# Editing a nanobody against an Actinomycetaceae monooxygenase

The target was an antibiotic biosynthesis monooxygenase from Actinomycetaceae. Its site combined hydrophobic side chains from strands and helices with a charged helix end and the proline-rich loop beyond it.

Target sequence: MTFVNICALSYPQGAEKMIEERFAHRAEMVDTMEGFRAFKLLRPVEGENRYYVVTEWESEEAFNKYMEWRDTRPDPAKQPQNTGMEITLMNFETVEDTEVAGK

Starting nanobody sequence: QVQLQESGGGLVQAGGSLRLSCAASGRTLSDFSVAWFRQTPGKEREFVAAIGRIGGNTLYADSVKGRLTISRGNAKNTVSLQMNVLKPDDTAVYYCAAWLSNPAFYIYYWGQGTQVTVSS

Predicted complex (target, then binder):
């Protein structure tokens, strides 16, 4: 079982390059956290207008431990003030027995 | 969507105290982690103190530990910075910031700042 957090990122027109460049340089810190498994940045193509930041974790506990650590550690030098961006967080667990292994 | 307003700045003699306040409109500050930063002309903005959304967890810059206290207001949508034993080096514009975070980055909202001047 894998715990999956998705952050849907609303963004102003023209910010696409800045978003993608920022994620190219930022993912490494989360990569070192206990229980972290994977990171993906999804660019919208059709049917959705937001970027999706997808992280996968061994458990919800691992994710919550990381987020509690982050909750008091501001990084203002790396974020533009009043960027026009908003986030929506969504949490999931993978469903066992839906694998496609051996195909 | 959230607007932040600092208050409580002013002129104070060295050794004195001030209490800064940060108030929000649009959304409640309880939805955010909140921090204070300060800036003097010609220098980068310096972290001072932060308080988390849950449990009141706090973090302080080493330069202010033991003198400054960040707290949330109980009945109000505010965060305060109690400043004691003030020094001339504490003179700066103080900014309130509120943020939501995700595993990869932070979304910040900033106030316009309040001036604190500490005279010798």
């Amino acid at each position: 079982m894998t715990f999956v957090n998705i952050c849907a990122l609303s963004y102003p027109q023209g910010a696409e390059k800045m978003i993608e460049e920022r994620f190219a340089h930022r993912a490494e810190m989360v990569d070192t956290m206990e229980g972290f498994r994977a990171f993906k940045l999804l660019r919208p193509v059709e049917g959705e207008n937001r970027y999706y930041v997808v992280t996968e974790w061994e458990s919800e506990e691992a994710f919550n431990k990381y987020m509690e650590w982050r909750d008091t550690r501001p990084d203002p030098a790396k974020q533009p003030q009043n960027t026009g961006m908003e986030i929506t967080l969504m949490n999931f667990e993978t469903v066992e027995d839906t694998e496609v292994a051996g195909k | 969507q959230v607007q932040l307003q600092e208050s409580g700045g002013g002129l104070v003699q060295a050794g004195g105290s001030l209490r800064l306040s940060c108030a929000a409109s649009g959304r409640t500050l309880s939805d955010f982690s909140v921090a204070w930063f300060r800036q003097t002309p010609g220098k980068e903005r310096e972290f001072v103190a932060a308080i988390g959304r849950i449990g009141g967890n706090t973090l302080y810059a080493d330069s202010v530990k033991g003198r400054l206290t960040i707290s949330r207001g109980n009945a109000k949508n505010t965060v305060s910075l109690q400043m004691n034993v003030l020094k001339p080096d504490d003179t700066a514009v103080y900014y309130c910031a509120a943020w939501l975070s995700n595993p990869a980055f932070y979304i910040y909202y900033w106030g316009q700042g309040t001036q604190v001047t500490v005279s010798s």

All structures and binding changes were computed by modelling the interface, not measured. Numbering runs sequentially along each chain rather than following an antibody scheme. Every edit was made in the binder and compared with the baseline, the leading design at that point.

## Asn102Thr

With Asn102Thr in the sequence, predicted affinity was essentially unchanged, and the starting design remained the baseline. Like asparagine, threonine at this CDR3 position lay against target Cys7 and made a backbone hydrogen bond to target Arg70. Either small, neutral side chain apparently sufficed.

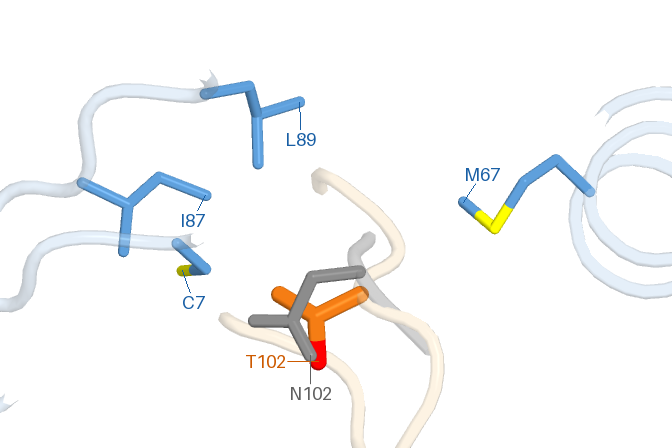
Asn102Thr near target Cys7, Met67, Ile87 and Leu89, with the old side chain gray, the new one orange and target residues blue. Only one of the repeated predictions is pictured each time, with dashes for its possible hydrogen bonds; only those that persist from model to model count as bonds in the text.

## Phe105Asn

As far as predicted binding went, Phe105Asn was neutral, and it was not kept. The CDR3 phenylalanine had touched target Leu9 and Phe23, with a backbone hydrogen bond to Arg70. Asparagine left those hydrophobic partners, rested against Arg70 and moved its backbone bond to target Arg22, which may have compensated.

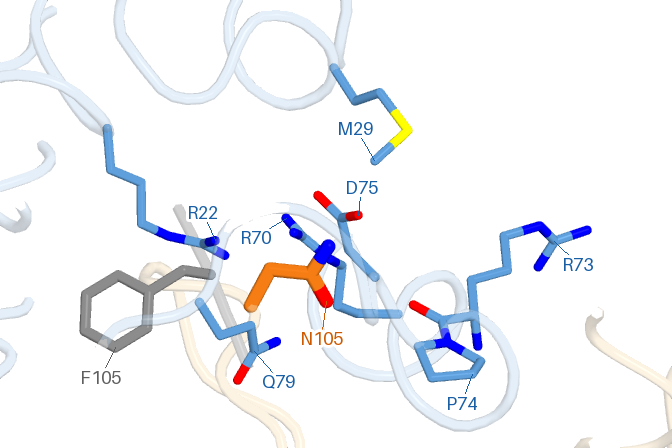
Phe105Asn with target Arg22, Arg70 and Gln79.

## Ser33His + Ser101Glu

Ser33His + Ser101Glu was predicted to reduce affinity and was dropped. Ser33 in CDR1 had hydrogen-bonded to the side chain and backbone of target Asp71, while Ser101 in CDR3 only grazed the target. The variant could not be placed reliably, so no new contacts explained the loss.

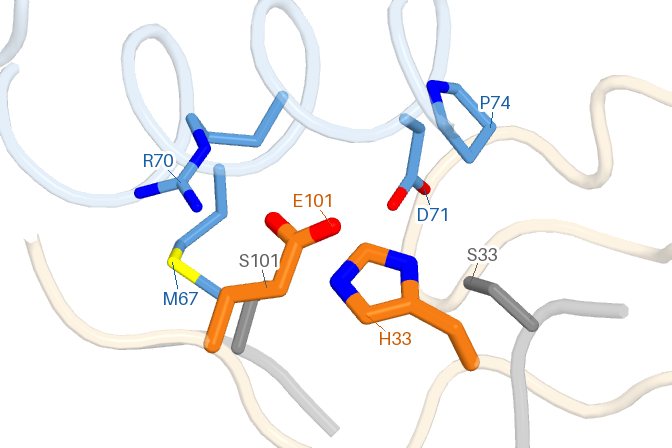
Ser33His + Ser101Glu with target Met67, Arg70, Asp71 and Pro74.

## Ser33Thr + Asn57Gln

Judged against the baseline, Ser33Thr + Asn57Gln had a looser predicted hold and was discarded. Threonine retained a hydroxyl but added a methyl where serine had met target Asp71, and glutamine lengthened a CDR2 residue that had brushed target Thr72. The binding geometry was again uncertain, and neither edit could be singled out.

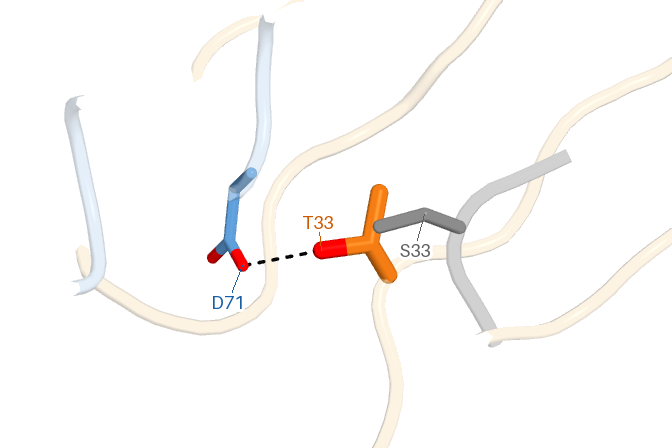
Ser33Thr beside target Asp71.

## Arg53His + Phe105Glu

Arg53His + Phe105Glu was predicted to bind about as well as the baseline, which stayed in place. In CDR2, histidine replaced a salt bridge to target Asp71 with a hydrogen bond. Glu105 gave up target Leu9, kept Phe23 and formed a salt bridge with Arg22. The losses and gains may have cancelled.

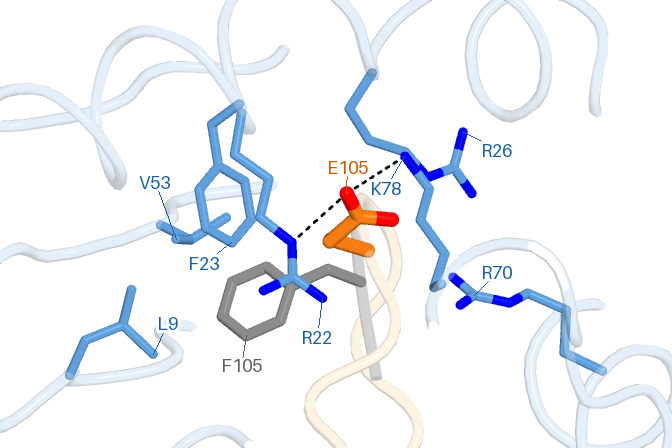
Phe105Glu with target Leu9, Arg22, Phe23 and Arg70.

## Gly55Arg + Ala104Leu

Gly55Arg + Ala104Leu was a stronger predicted binder and became the baseline. In CDR2, Gly55 had made no lasting contact, whereas arginine formed a salt bridge with target Glu68. In CDR3, leucine kept alanine's contacts with target Phe23 and Phe39, reached Val53 and Arg22, and bonded to Arg22 through its backbone. Fuller hydrophobic packing and the charge pair could each have helped.

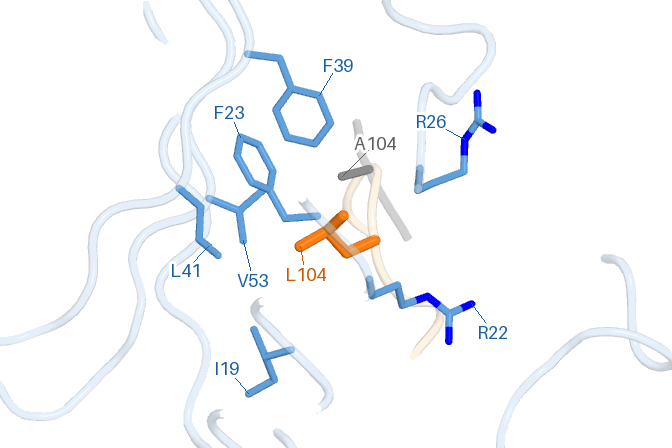
Ala104Leu among target Arg22, Phe23, Phe39 and Val53.

## Tyr108Phe

Once Tyr108Phe was introduced, predicted affinity rose, and the edit was carried forward. In the new baseline, this CDR3 tyrosine had leaned on target Gln79. Phenylalanine kept that contact and added target Pro74 and Pro76. Aromatic rings sit well against prolines, and losing the hydroxyl probably let this one settle closer.

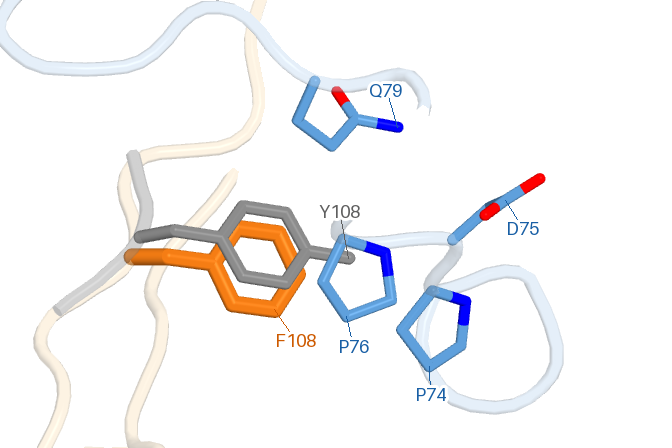
Tyr108Phe against target Pro74, Pro76 and Gln79.

## Tyr106Gln

For modelled binding, Tyr106Gln was beneficial, and it joined the baseline. The CDR3 tyrosine had lain against target Arg70 and Gln79, hydrogen-bonding to the Arg70 backbone. Glutamine instead bonded to the backbone of target Arg73 and Asp75, touched Pro74 and Gln79, and used its own backbone to bond to Gln79. A flexible amide, both donor and acceptor, seemed well matched to this loop's exposed main chain.

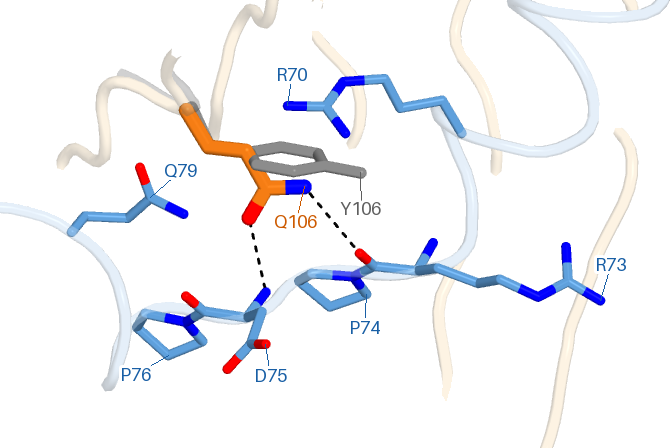
Tyr106Gln with target Arg70, Arg73, Pro74, Asp75 and Gln79.

## Ile54Met + Ser101Thr

The model classed Ile54Met + Ser101Thr as affinity-reducing, and the pair was set aside. Methionine in CDR2 kept target Met67 and added Asn64 and a backbone bond to Asp71. Thr101 stayed against target Arg70 and gained a hydrogen bond to it. Those gains did not explain the outcome, though binder Ser33 and Trp99 both lost interactions with target Asp71.

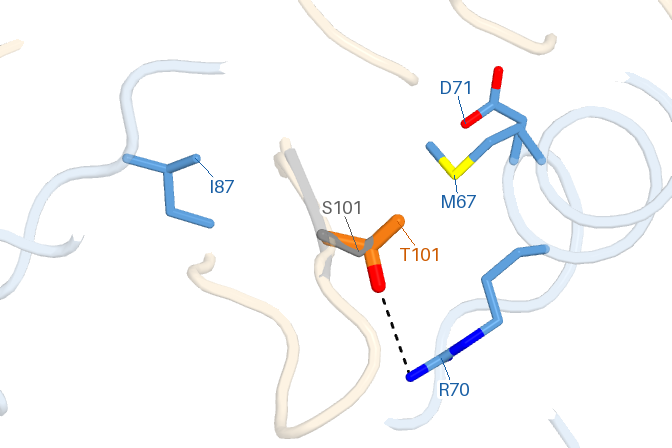
Ser101Thr near target Met67, Arg70, Asp71 and Ile87.

## Trp99Met + Asn102Phe

Against the baseline, the predicted grip of Trp99Met + Asn102Phe was far looser, so it was rejected. In CDR3, methionine kept tryptophan's contact with target Pro74 but lost Asp71. Phe102 retained target Cys7, traded Val53 for Ile87 and Leu89, and lost the backbone bond to Arg70. Binder Pro103 also left target Val30 and Phe39, suggesting that the loop tip had shifted.

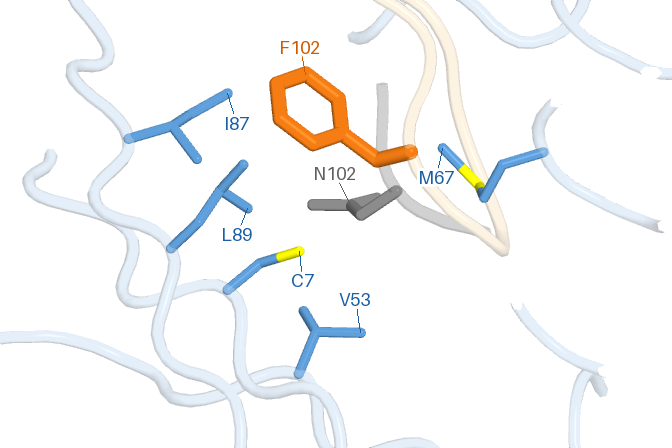
Asn102Phe among target Cys7, Val53, Ile87 and Leu89.

## Ser33Leu + Leu104Arg

Ser33Leu + Leu104Arg was predicted to be much the weaker binder and was not retained. No trustworthy placement emerged, leaving only chemical inference. Leucine could not reproduce serine's side-chain hydrogen bonds to target Asp71, and arginine brought a charge where Leu104 had nestled among target Phe23, Phe39 and Val53.

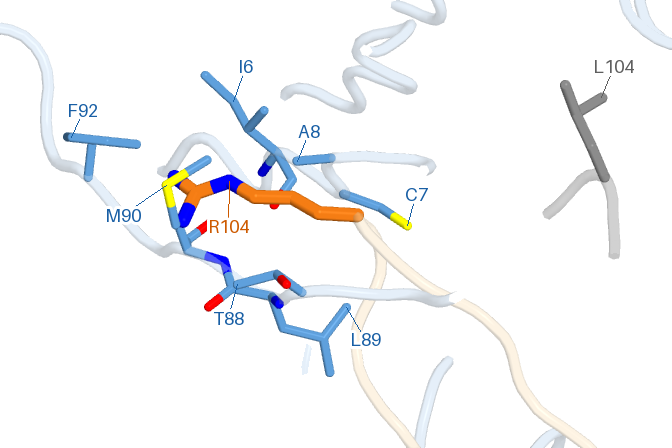
Leu104Arg, with the variant laid onto the earlier design's pose, near target Ile6, Cys7, Leu89 and Phe92.

## Arg55Phe

Arg55Phe came out as an about equally effective binder in the model, so arginine stayed. The salt bridge to target Glu68 disappeared, but the ring lay against Glu68 and Asn64, and binder Asn57 switched its hydrogen bond from the Glu68 backbone to its side chain. Positive charge here therefore seemed dispensable.

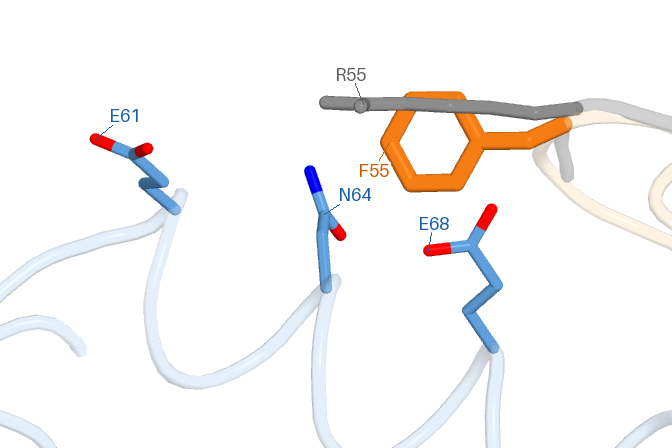
Arg55Phe beside target Glu61, Asn64 and Glu68.

## Gly52Ala + Trp99Phe

With Gly52Ala + Trp99Phe in place, predicted affinity was higher, and both edits entered the baseline. Gly52 in CDR2 had scarcely reached the target, whereas alanine rested on target Asp71. Phe99 preserved tryptophan's contacts with target Asp71 and Pro74, and binder Ala35 and Ala50 now met Pro74 too. The added methyl and smaller ring may together have allowed a snugger fit.

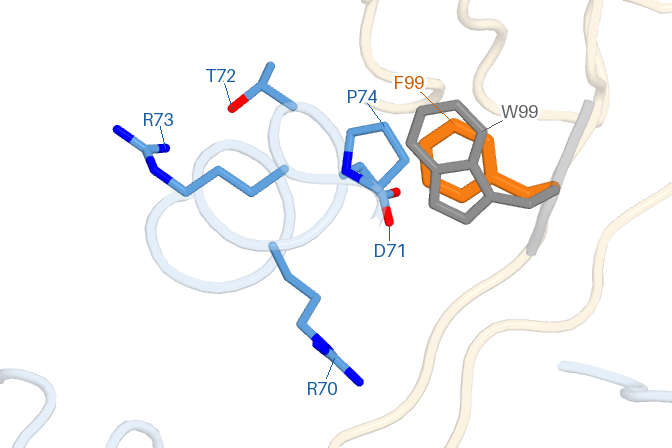
Trp99Phe with target Asp71, Thr72 and Pro74.

## Arg55Lys + Asn102Asp

For predicted binding, Arg55Lys + Asn102Asp was strongly detrimental, and it was dropped. Arginine had by now bridged target Glu61 and Glu68, while lysine reached only Glu68. Asp102 kept target Cys7 and the backbone bond to Arg70 but lost Val53, and binder Pro103 left target Val30 and Phe39. Given the earlier tolerance at position 55, a carboxylate in hydrophobic surroundings was the likelier cause, though it was not tested alone.

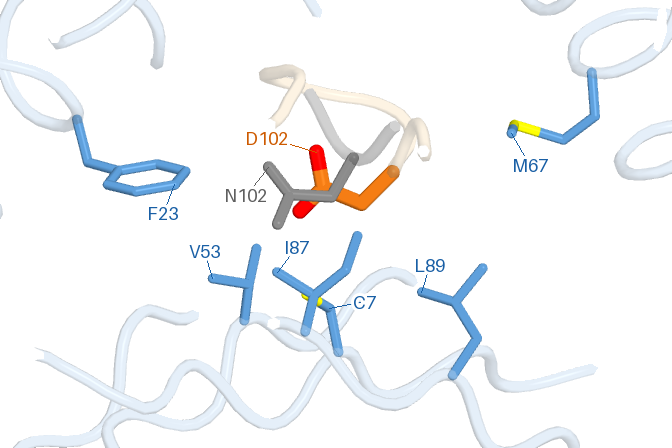
Asn102Asp among target Cys7, Phe23, Val53 and Ile87.

## Ser33Arg + Phe105Tyr

Ser33Arg + Phe105Tyr was classed as sharply reducing predicted affinity and was discarded. Arginine turned serine's hydrogen bond with target Asp71 into a salt bridge, but binder Ser101 lost its own bond to that aspartate. Phe105 now occupied a pocket of target Leu9, Met18, Ile19, Arg22, Pro80 and Met85, and tyrosine kept all but Met18. Crowding at Asp71 or a poorly accommodated hydroxyl might have been responsible.

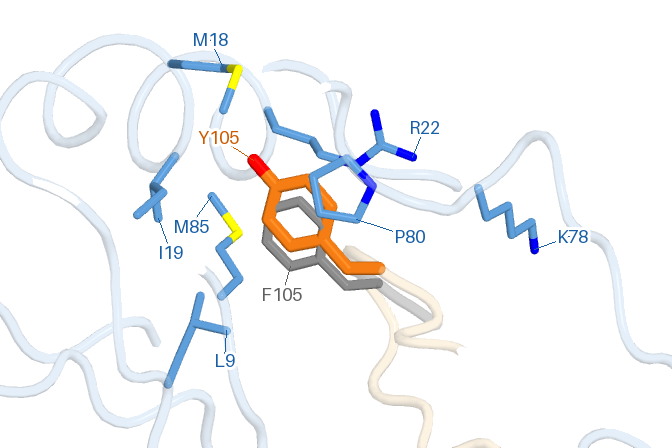
Phe105Tyr with target Leu9, Met18, Ile19, Arg22, Pro80 and Met85.

## Leu104Lys

Judged against the baseline, Leu104Lys held the target less firmly in the model, so leucine stayed. Lysine gained a salt bridge to target Glu28 and hydrogen bonds to the backbone of Arg22 and His25. It kept Phe23 but abandoned Phe39 and Val53, and the polar gains apparently did not repay that lost packing.

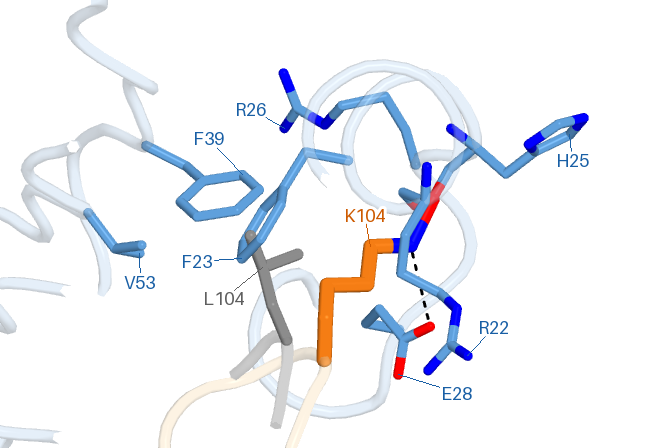
Leu104Lys with target Arg22, Phe23, His25, Glu28, Phe39 and Val53.

## Phe105Gly

Versus the baseline, Phe105Gly was expected to bind far more weakly and was rejected. Glycine vacated the pocket around target Leu9, Met18, Ile19 and Met85, only skimming Arg70 and Gln79, and binder Ala35 and Ala50 lost target Pro74. The earlier tolerance of asparagine and glutamate may have reflected a ring that was less enclosed then, though glycine could also have loosened the loop.

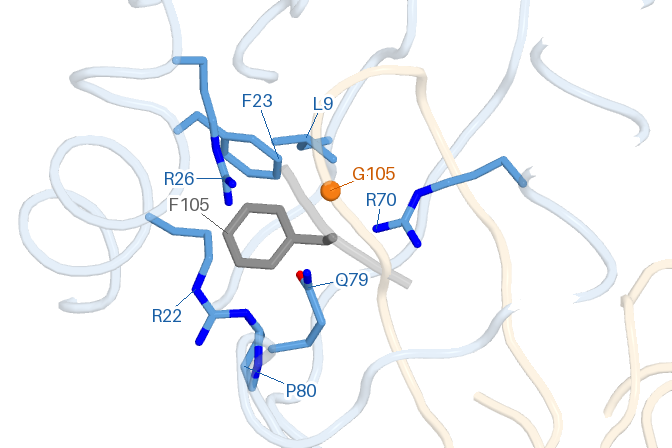
Phe105Gly with target Leu9, Arg22, Arg70, Gln79 and Pro80.

## Ala52Leu + Tyr109Val

Ala52Leu + Tyr109Val was a weaker predicted binder and was not kept. Leucine touched target Asp71 as alanine had, while valine lost the CDR3 tyrosine's marginal contact with target Glu86. Binder Ala35 and Phe37 both parted from target Pro74, perhaps because the larger leucine propped the surfaces apart, though the valine could have contributed.

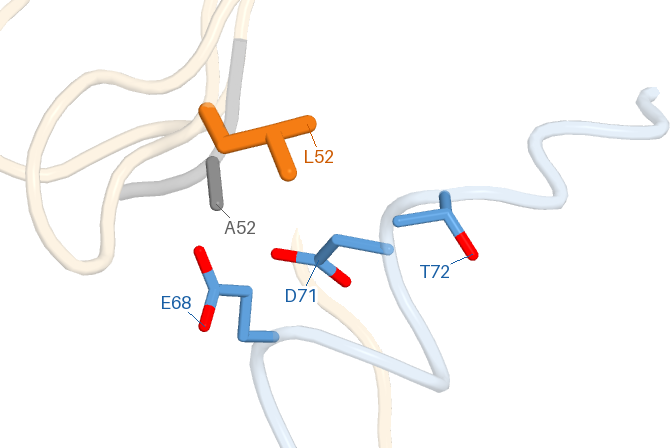
Ala52Leu near target Glu68, Asp71 and Thr72.

## What the predictions favored

The best design carried Gly52Ala + Gly55Arg + Trp99Phe + Ala104Leu + Tyr106Gln + Tyr108Phe. It was predicted to bind far better than the start, with a confidently modelled interface.

Final nanobody sequence: QVQLQESGGGLVQAGGSLRLSCAASGRTLSDFSVAWFRQTPGKEREFVAAIARIRGNTLYADSVKGRLTISRGNAKNTVSLQMNVLKPDDTAVYYCAAFLSNPLFQIFYWGQGTQVTVSS

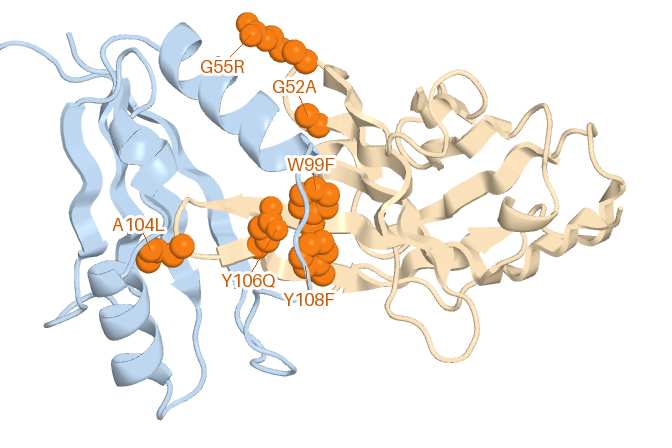
The whole final complex, with the target pale blue, the binder pale orange and side chains that differ from the start as orange spheres.

The predictions favored a hydrophobic CDR3 tip, with binder Pro103 and Leu104 against target Phe39 and its neighbors, and Phe105 in the pocket by target Leu9 and Met85. Just before them, position 102 accepted a small, neutral side chain. Along the target's Pro74 loop, the model preferred phenylalanine at binder position 108 and glutamine at 106 to bond with the backbone.

Around target Asp71, the favored arrangement was binder Ser33, Ala52 and Phe99, the last two supported only as a pair. Binder position 55 took either arginine or phenylalanine against target Glu68.

The clearest things to avoid were positive charge at binder position 104 and an emptied pocket at 105. Replacing Ser33, or putting bulk or charge at 102, also accompanied predicted losses, though always alongside another edit. A new salt bridge was no guarantee of better predicted binding, especially when it cost hydrophobic packing.